# Designing a two-helix minibinder against a DUF1439 domain protein

The target is a DUF1439 domain-containing protein from Azohydromonas, and the sequence used here may be only one domain of it. The binder is a 68-residue minibinder. Everything below, structures and outcomes alike, is computed rather than measured, so read every binding effect as a prediction.

Target sequence: MNTARRRLLLSFPFLGLAGCAGLGLPSQLTLTQAELDERLARRFPRTQRVLEVLELTLSAPRVALLPQSNRLACDFALGLRDRLFDSQYAGRIGFDTGLRWEPSDATLRLSQVTVQRLELDTAPRALSAQGQRLGRLLAEQLLEGFTLWQMPEEQHRRLQRAGLTVGPIEVTEQGLVARFTPLAPR

Starting binder sequence: SDELKEAVMEPATEEQSPLLIEIIRLQKKLEEDGEDEEIKKKIKSLEKEFIQNYKRTAEILEAIDENQ

The two are predicted to dock like this:
Amino acid sequence: MNTARRRLLLSFPFLGLAGCAGLGLPSQLTLTQAELDERLARRFPRTQRVLEVLELTLSAPRVALLPQSNRLACDFALGLRDRLFDSQYAGRIGFDTGLRWEPSDATLRLSQVTVQRLELDTAPRALSAQGQRLGRLLAEQLLEGFTLWQMPEEQHRRLQRAGLTVGPIEVTEQGLVARFTPLAPR
Amino acid sequence: SDELKEAVMEPATEEQSPLLIEIIRLQKKLEEDGEDEEIKKKIKSLEKEFIQNYKRTAEILEAIDENQ
Repeated sequence: MNTARRRLLLSFPFLGLAGCAGLGLPSQLTLTQAELDERLARRFPRTQRVLEVLELTLSAPRVALLPQSNRLACDFALGLRDRLFDSQYAGRIGFDTGLRWEPSDATLRLSQVTVQRLELDTAPRALSAQGQRLGRLLAEQLLEGFTLWQMPEEQHRRLQRAGLTVGPIEVTEQGLVARFTPLAPR
Repeated sequence: SDELKEAVMEPATEEQSPLLIEIIRLQKKLEEDGEDEEIKKKIKSLEKEFIQNYKRTAEILEAIDENQ
């Protein structure tokens, strides 16, 4: 074998080590502010029955990025229906939240939701006053773990084959970013 | 009066809060782990207890409003 063929063989192993780019995978997950807004607009309004007696509707989402705290600030229109007494109220909820990746179903979820402001229209009945006292608790419990985004199944499958998962999620001035990191062995 | 209503609502809310927390926790567990008949029974029992408390509290508060 001559020296020129050995040089070509050494070049070949470099191409074989192209990593994620060689597998057709990006090096990170990104969601811009505009993509985030668009996904939220398609997911709302949503109505959830909390119990047989209480029905919660969330609509008109507004989201702000908080890079300094690595959180999102969210503001929604909120509707509350009391099916027991056939009463209906409207208001607004303001909260901030972190983000987490759930590897089992490839979802990006709200985490550590903290309600900052909850306002319902003045209630004409004492029963509505009970609903208002519980509203903060209900909102925090129901928003915790809410799915913000789901990775397409094909992309998730490619990450798993590569031994990768979504790493820590960073809130930036432009959107959400997470690098792909090695999947922990089990 | 508002003072009397608060004296009724404060203990009622303290009793209601842990029921709601546990109901929601168990509902999320069903979503994550799949169907479980014991969990469904527990949810129904807790819902019944919550509804009874909520109704009773509303009746007391309404009676206070009728008397000013």

In the model, two binder helices lie across a site built from a target helix (roughly Arg125 to Gln141), neighbouring strands (including Gln48 to Val50 and Asp82) and the loop residues Leu51, Leu84 and Phe85. Much of this surface is greasy, with charged and polar groups around it.

Binder helix 1 places Glu6 in a salt bridge with target Arg133, while Met9, Leu20, Ile21 and Ile24 rest against the target. Binder helix 2 contributes Phe50, Ile51, Ala58, Leu61 and Tyr54, which nestles among several target residues and hydrogen-bonds to Asp82. Each trial below is compared with the best design so far.

## Trial 1: Ser17 to Gln

This mutation, on binder helix 1, is predicted to leave binding about the same, so Ser17 stays. Ser17 only grazes target Leu137, and Gln17 rests against it more fully. The extra contact brings no clear predicted gain, perhaps because a polar side chain gets little from a greasy leucine.

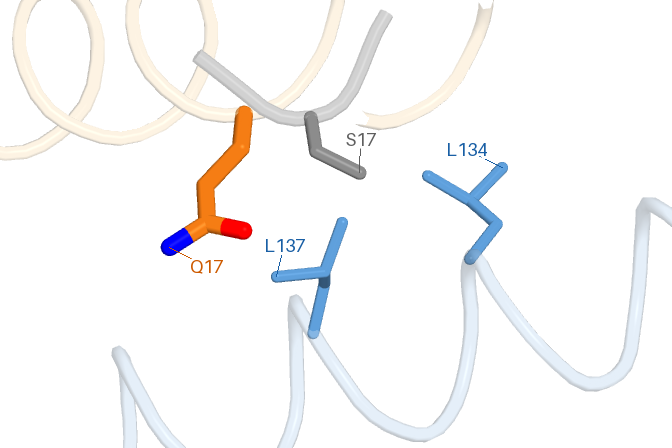
Close-up of Ser17 to Gln, with the old side chain in gray, the new one in orange and target residues Leu134 and Leu137 in blue. These views use one predicted model apiece and draw its polar contacts as dashes; the text goes by what most predictions agree on, which may be fewer bonds.

## Trial 2: Leu61 to Arg and Glu62 to Arg

Together, these helix 2 mutations are expected to give a weaker binder, and neither is kept. Leu61 lies against target Ala126 and Gln130, while Glu62 lightly touches Arg125 and Ala126. The model cannot place either new arginine reliably. A likely reason is charge: two added positive groups sit near the target's own Arg125. The pair doesn't show which change matters more.

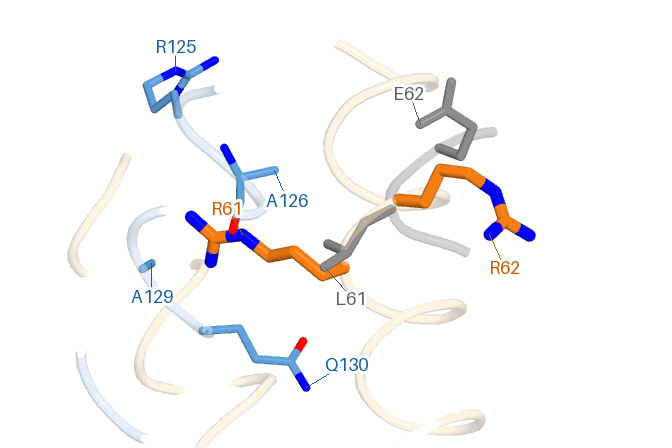
Close-up of Leu61 to Arg and Glu62 to Arg, with target residues Arg125, Ala126, Ala129 and Gln130.

## Trial 3: Met9 to Leu and Glu10 to Asp

This helix 1 pair outperforms the best design so far in silico, and both mutations are carried forward. Met9 touches target Ala129 and Arg133; Leu9 keeps those contacts and adds Gln130, while its backbone hydrogen-bonds to Arg133. Glu10 merely brushes Arg133, whereas Asp10 forms a salt bridge with it. The added charge pairing plausibly helps, but the two mutations arrive together, so the credit can't be divided.

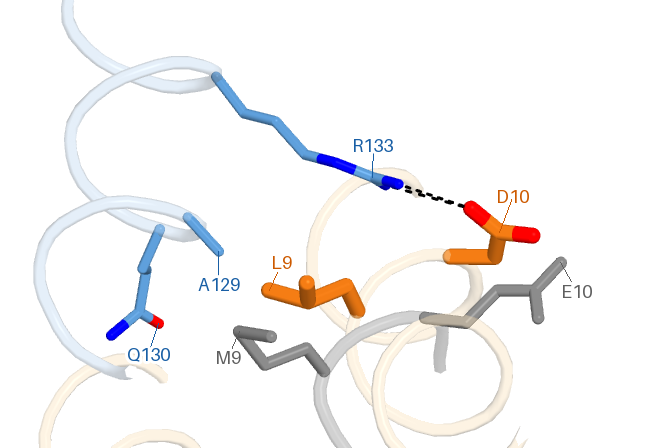
Close-up of Met9 to Leu and Glu10 to Asp, with target residues Ala129, Gln130 and Arg133.

## Trial 4: Glu47 to Tyr

Tested alone on helix 2, this mutation is predicted to bind more weakly, and Glu47 remains. Glu47 leans on target Leu51 but sits close to target Glu52, which carries the same negative charge. Tyrosine removes that clash of charges, yet the model finds no dependable position for it. Its bulk may simply be hard to fit here.

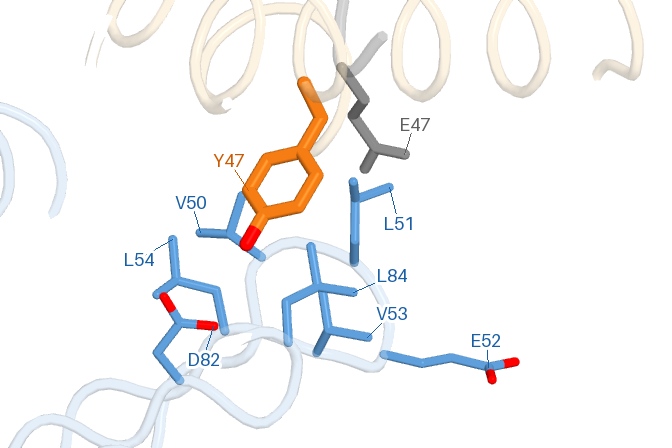
Close-up of Glu47 to Tyr, with target residues including Val50, Leu51, Glu52 and Val53.

## Trial 5: Ser17 to Val and Leu61 to Tyr

The combination underperforms in silico, so both original residues stay. On helix 1, Val17 makes fuller contact with target Leu137 than Ser17 does. On helix 2, Leu61 touches Ala126, and Tyr61 reaches Arg125 and Ala129 as well. Elsewhere, binder Leu9 loses its contact with Gln130, and Lys28 loses a hydrogen bond to the backbone of Glu144. Those losses may outweigh the local gains, though the pair doesn't reveal which mutation is responsible.

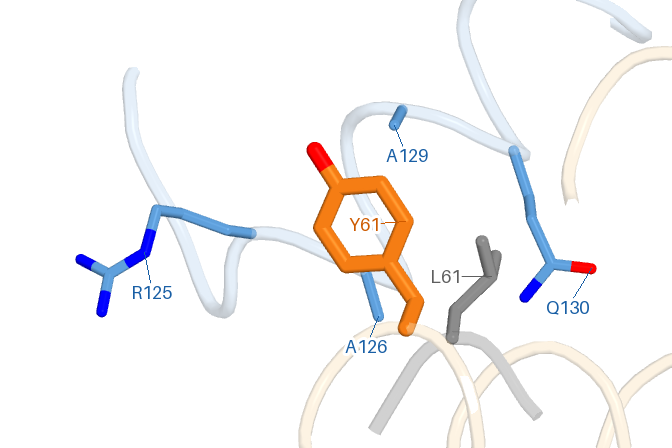
Close-up of Leu61 to Tyr, with target residues Arg125, Ala126, Ala129 and Gln130.

## Trial 6: Glu6 to Asp and Leu9 to Phe

With both helix 1 mutations in place, the design is expected to be a much weaker binder, and neither is adopted. Glu6 holds a salt bridge with target Arg133, and Leu9 lies against Ala129, Gln130 and Arg133. The model places neither replacement with confidence. Phenylalanine's larger ring may not suit the space leucine fills, but Asp6 changes at the same time, so the cause stays open.

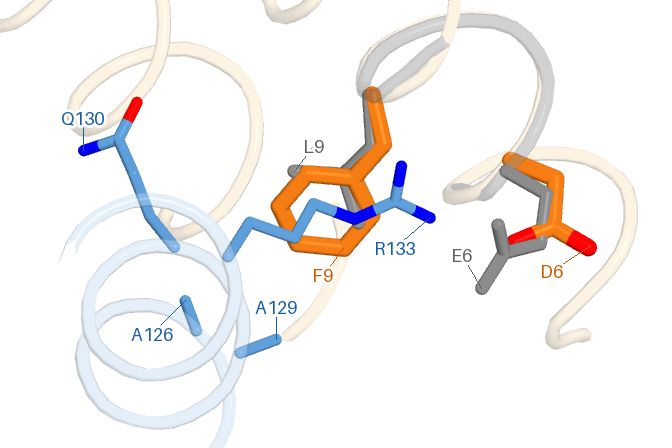
Close-up of Glu6 to Asp and Leu9 to Phe, with target residues Ala126, Ala129, Gln130 and Arg133.

## Trial 7: Glu47 to Asn

This single helix 2 mutation is predicted to bind more tightly, and Asn47 joins the best design so far. Like Glu47, it rests against target Leu51, but it no longer puts a negative charge near target Glu52. Relief of that repulsion is a reasonable explanation, and asparagine is also much smaller than the tyrosine tried here earlier. Some helix 1 contacts shift too: Leu20 and Ile23 now meet Val50, while Leu20 gives up Leu51 and Leu138.

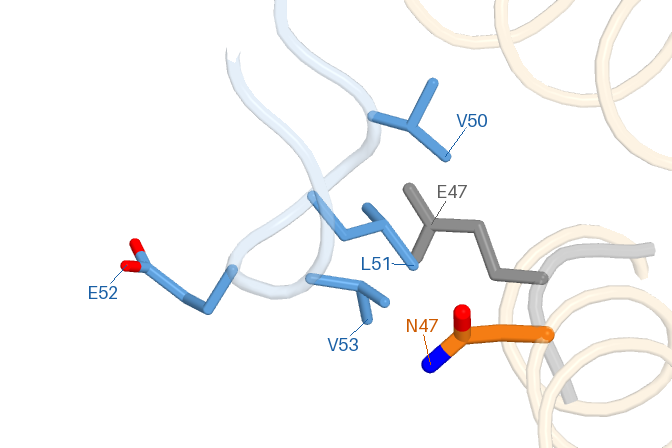
Close-up of Glu47 to Asn, with target residues Val50, Leu51, Glu52 and Val53.

## Trial 8: Gln27 to His

On its own, this helix 1 mutation is expected to be a weaker binder, so Gln27 is retained. The Gln27 side chain hydrogen-bonds to the backbone of target Arg49 and Leu51 and also rests against Leu51. His27 instead bonds to the backbone of Val50 and touches that residue. The swap exchanges two backbone partners for one, which may explain the predicted loss, although several neighbouring contacts also rearrange.

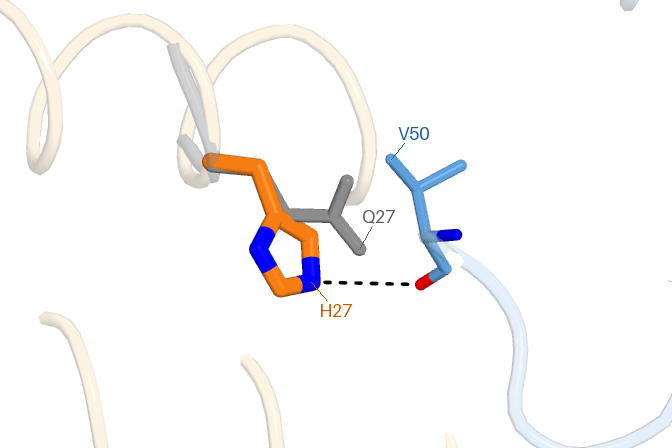
Gln27 to His near target residue Val50, with the old binder laid onto the new pose.

## Trial 9: Thr13 to Asp and Gln27 to His

This helix 1 pair is predicted to bind more weakly, and neither mutation is kept. Thr13 rests against target Arg133, and Asp13 forms a salt bridge with it. Meanwhile, binder Glu6 loses its own salt bridge to that same arginine, so the new charge pair may replace one rather than add one. His27 again trades the Arg49 and Leu51 backbone bonds for one to Val50. That change is also unfavourable alone, so the effect of Asp13 is not isolated.

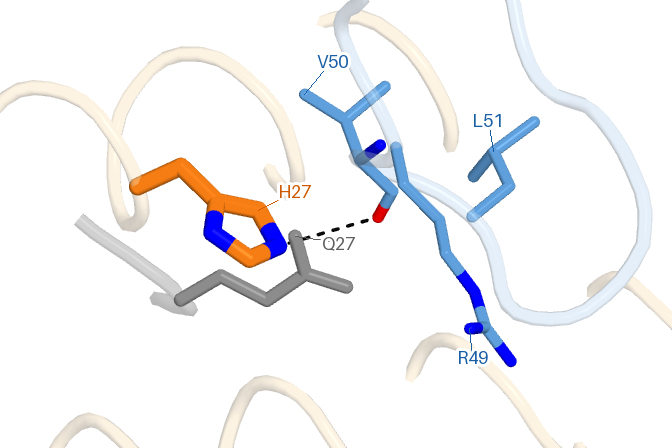
Close-up of Gln27 to His, with target residues Arg49, Val50 and Leu51.

## Trial 10: Tyr54 to Gln and Leu61 to Lys

The double mutation on helix 2 underperforms by a wide margin in silico, and the originals stay. Tyr54 hydrogen-bonds to target Asp82, lies against Asp82, Leu84, Phe85, Gln130 and Leu134, and uses its backbone to bond with Gln130. Leu61 rests against Gln130. Neither new side chain gets a reliable placement. Losing an aromatic ring from a largely greasy setting could be costly, but Lys61 also replaces a greasy residue with a charged one, so the blame is shared.

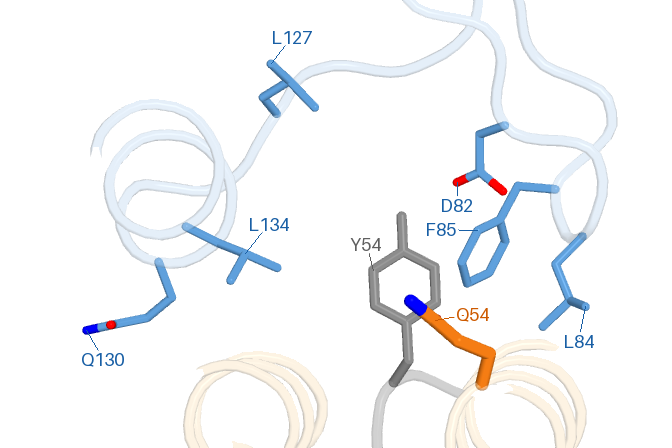
Close-up of Tyr54 to Gln, with target residues including Asp82, Leu84, Phe85, Gln130 and Leu134.

## Trial 11: Gln27 to His and Asp65 to Glu

The pair is expected to be a weaker binder, so neither mutation goes forward. On helix 2, Glu65 preserves both the salt bridge and the close contact that Asp65 makes with target Arg125, as expected when one acid replaces another. On helix 1, His27 loses the hydrogen bonds to the backbone of Arg49 and Leu51 and only skims Val50. The lost bonding at position 27 is the more visible change, though the pair doesn't prove it is the cause.

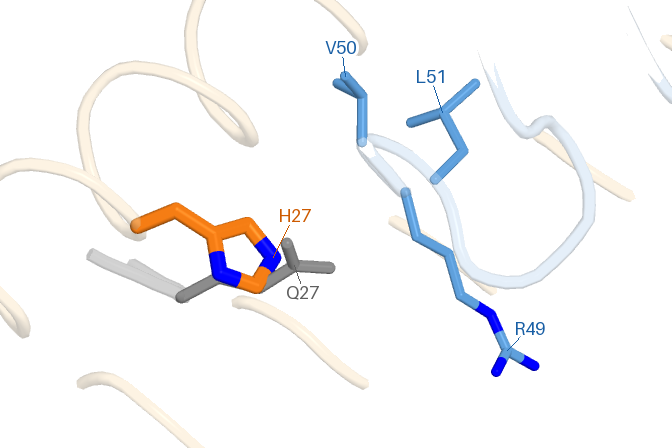
Close-up of Gln27 to His, with target residues Arg49, Val50 and Leu51.

## Trial 12: Leu20 to Phe and Asp65 to Thr

Combining these mutations is predicted to weaken binding, and both are dropped. On helix 1, Phe20 keeps Leu20's contacts with target Val50, Leu54, Leu134 and Leu137 and adds Leu138. On helix 2, Asp65 has a salt bridge with Arg125, whereas Thr65 has no steady contact. Uncharged threonine cannot replace that ionic pairing, a plausible reason for the decline. Phe20 may contribute too, since nearby helix 1 contacts are lost.

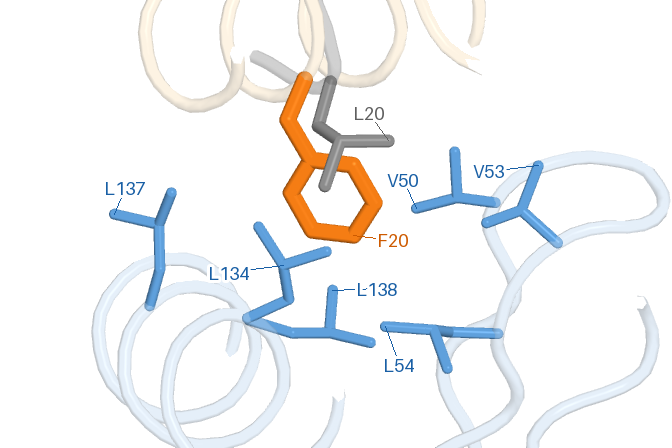
Close-up of Leu20 to Phe, with target residues including Val50, Leu54, Leu134, Leu137 and Leu138.

## Trial 13: Ile43 to Trp and Lys55 to Ala

These two helix 2 mutations are together expected to bind far more weakly, and neither is retained. Ile43 and Trp43 both rest against target Leu51. Lys55 lightly touches Leu84 and Phe85, while Ala55 has no lasting contact. Across the interface, binder Glu6 also loses its salt bridge with Arg133. The local contacts don't fully explain so large a drop, and the two mutations cannot be separated.

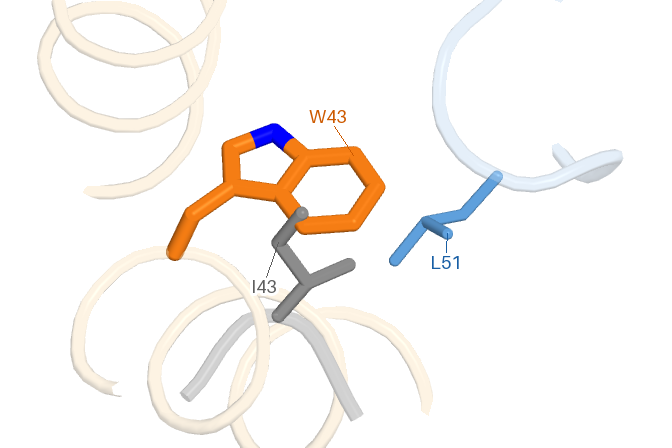
Close-up of Ile43 to Trp, with target residue Leu51.

## Trial 14: Glu62 to Leu

By itself, this helix 2 mutation is predicted to make little difference, so Glu62 stays. Both glutamate and leucine merely skim target Ala126. With so little contact before or after, the position probably has limited influence through this side chain.

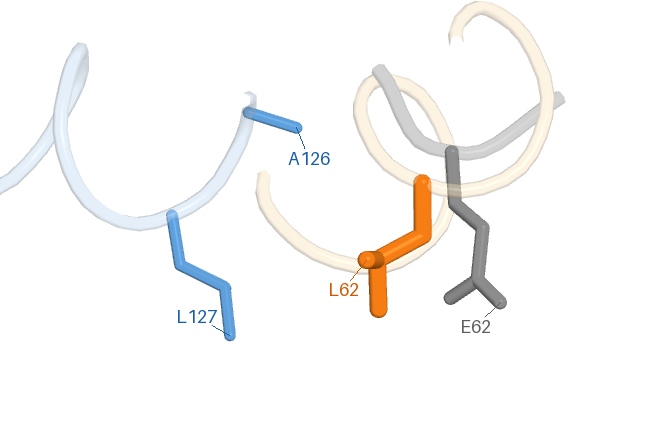
Close-up of Glu62 to Leu, with target residues Ala126 and Leu127.

## Trial 15: Leu9 to Gln and Asp10 to Glu

This helix 1 pair underperforms in silico, and Leu9 and Asp10 remain. Gln9 hydrogen-bonds to target Arg133 and rests against it, but gives up Leu9's contacts with Ala129 and Gln130. Glu10 lacks the salt bridge that Asp10 makes with Arg133. Losing that charge pairing plausibly hurts, though the contribution of each mutation is unknown.

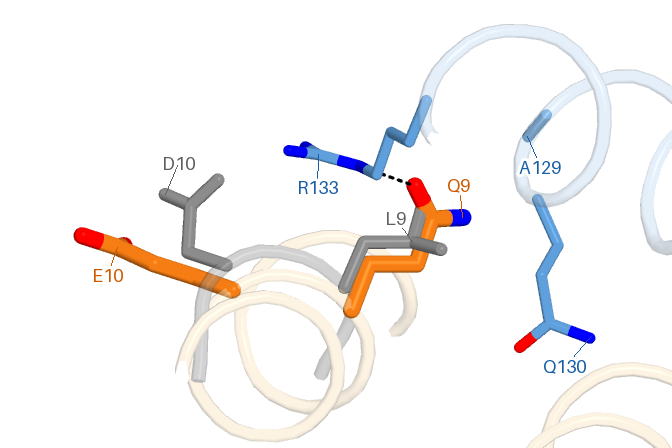
Close-up of Leu9 to Gln and Asp10 to Glu, with target residues Ala129, Gln130 and Arg133.

## Trial 16: Gln16 to Phe and Glu59 to Leu

Together, these mutations are predicted to bind more tightly, and both enter the best design so far. On helix 1, Gln16 hydrogen-bonds to target Gln130, while Phe16 swaps that bond for contact with Leu134 and Leu137. A greasy aromatic ring suits two leucines, which offers a likely reason. On helix 2, neither Glu59 nor Leu59 has a steady target contact, but without separate tests its contribution can't be ruled out.

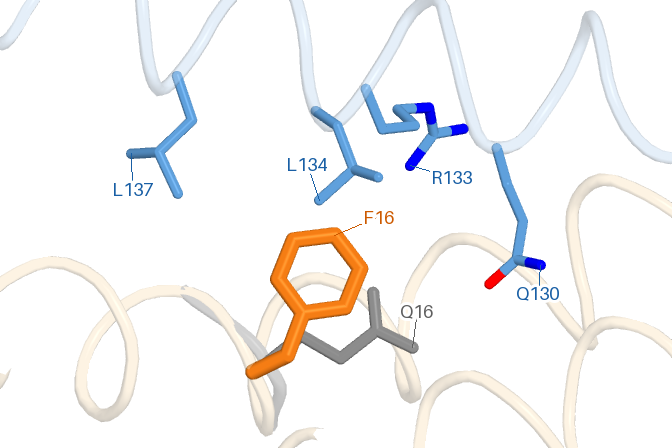
Close-up of Gln16 to Phe, with target residues Gln130, Arg133, Leu134 and Leu137.

## Trial 17: Gln27 to His and Glu62 to Leu

The combination is expected to be a far weaker binder, so Gln27 and Glu62 stay. Gln27 still hydrogen-bonds to the backbone of target Arg49 and Leu51, and Glu62 only brushes Ala126. The model is unsure where either replacement sits. Losing Gln27's bonds may contribute, but the contacts don't account for the size of the drop.

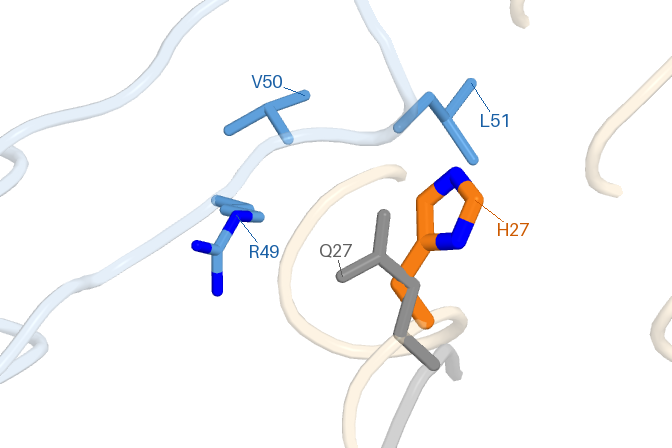
Gln27 to His near target residues Arg49, Val50 and Leu51, with the variant laid onto the earlier design's pose.

## Trial 18: Gln27 to His and Glu66 to Ala

This pair is also predicted to bind far more weakly, and neither mutation is adopted. His27 lightly touches target Val50 but lacks Gln27's hydrogen bonds to the backbone of Arg49 and Leu51. Position 66, on helix 2, has no steady target contact with either residue. The lost bonds are a plausible factor, yet they don't explain why the drop is so large.

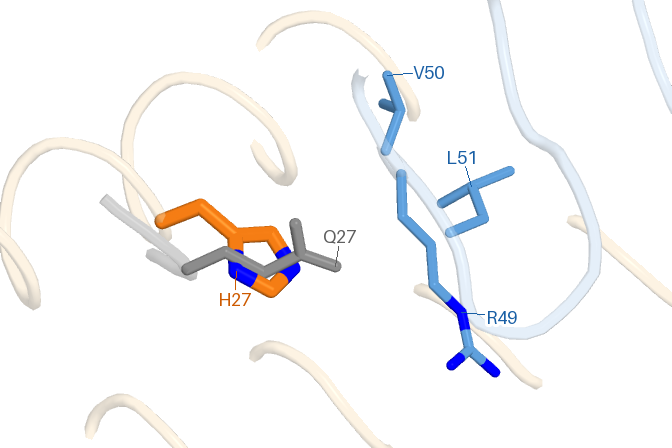
Close-up of Gln27 to His, with target residues Arg49, Val50 and Leu51.

## The overall best design

The best design overall is the one from trial 16. It carries Met9 to Leu, Glu10 to Asp, Gln16 to Phe, Glu47 to Asn and Glu59 to Leu, and is predicted to bind far more tightly than the starting design.

Final binder sequence: SDELKEAVLDPATEEFSPLLIEIIRLQKKLEEDGEDEEIKKKIKSLNKEFIQNYKRTALILEAIDENQ

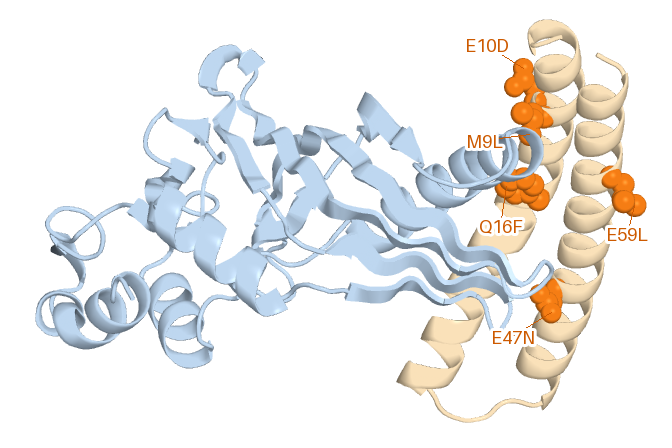
The whole final complex, with the target in pale blue, the binder in pale orange and the side chains that differ from the start as orange spheres.

## What this target wants from a binder

The predictions favor a greasy helix 1 face with acids near target Arg133. Leu9, Phe16, Leu20, Ile21 and Ile24 supply the greasy contacts, while Glu6 and Asp10 supply the charge. At position 9, leucine appears in the favored pair, while phenylalanine and glutamine appear only in unfavorable ones. At position 10, aspartate pairs with Arg133 where glutamate does not, although neither swap is tested alone.

Gln27 is the clearest residue to keep: histidine is unfavorable alone and in every combination tried. At position 47, the single mutations favor a small, neutral asparagine over glutamate, and disfavor bulky tyrosine.

On helix 2, the predictions support keeping Tyr54 for its mixed polar and greasy contacts, Leu61 for its greasy one, and an acid at position 65 to face target Arg125. These lessons are more tentative, because changes there are tested only in pairs. Avoid adding positive charge near Arg125, and don't assume that more contact means better binding: Gln17 gains contact without a clear predicted benefit.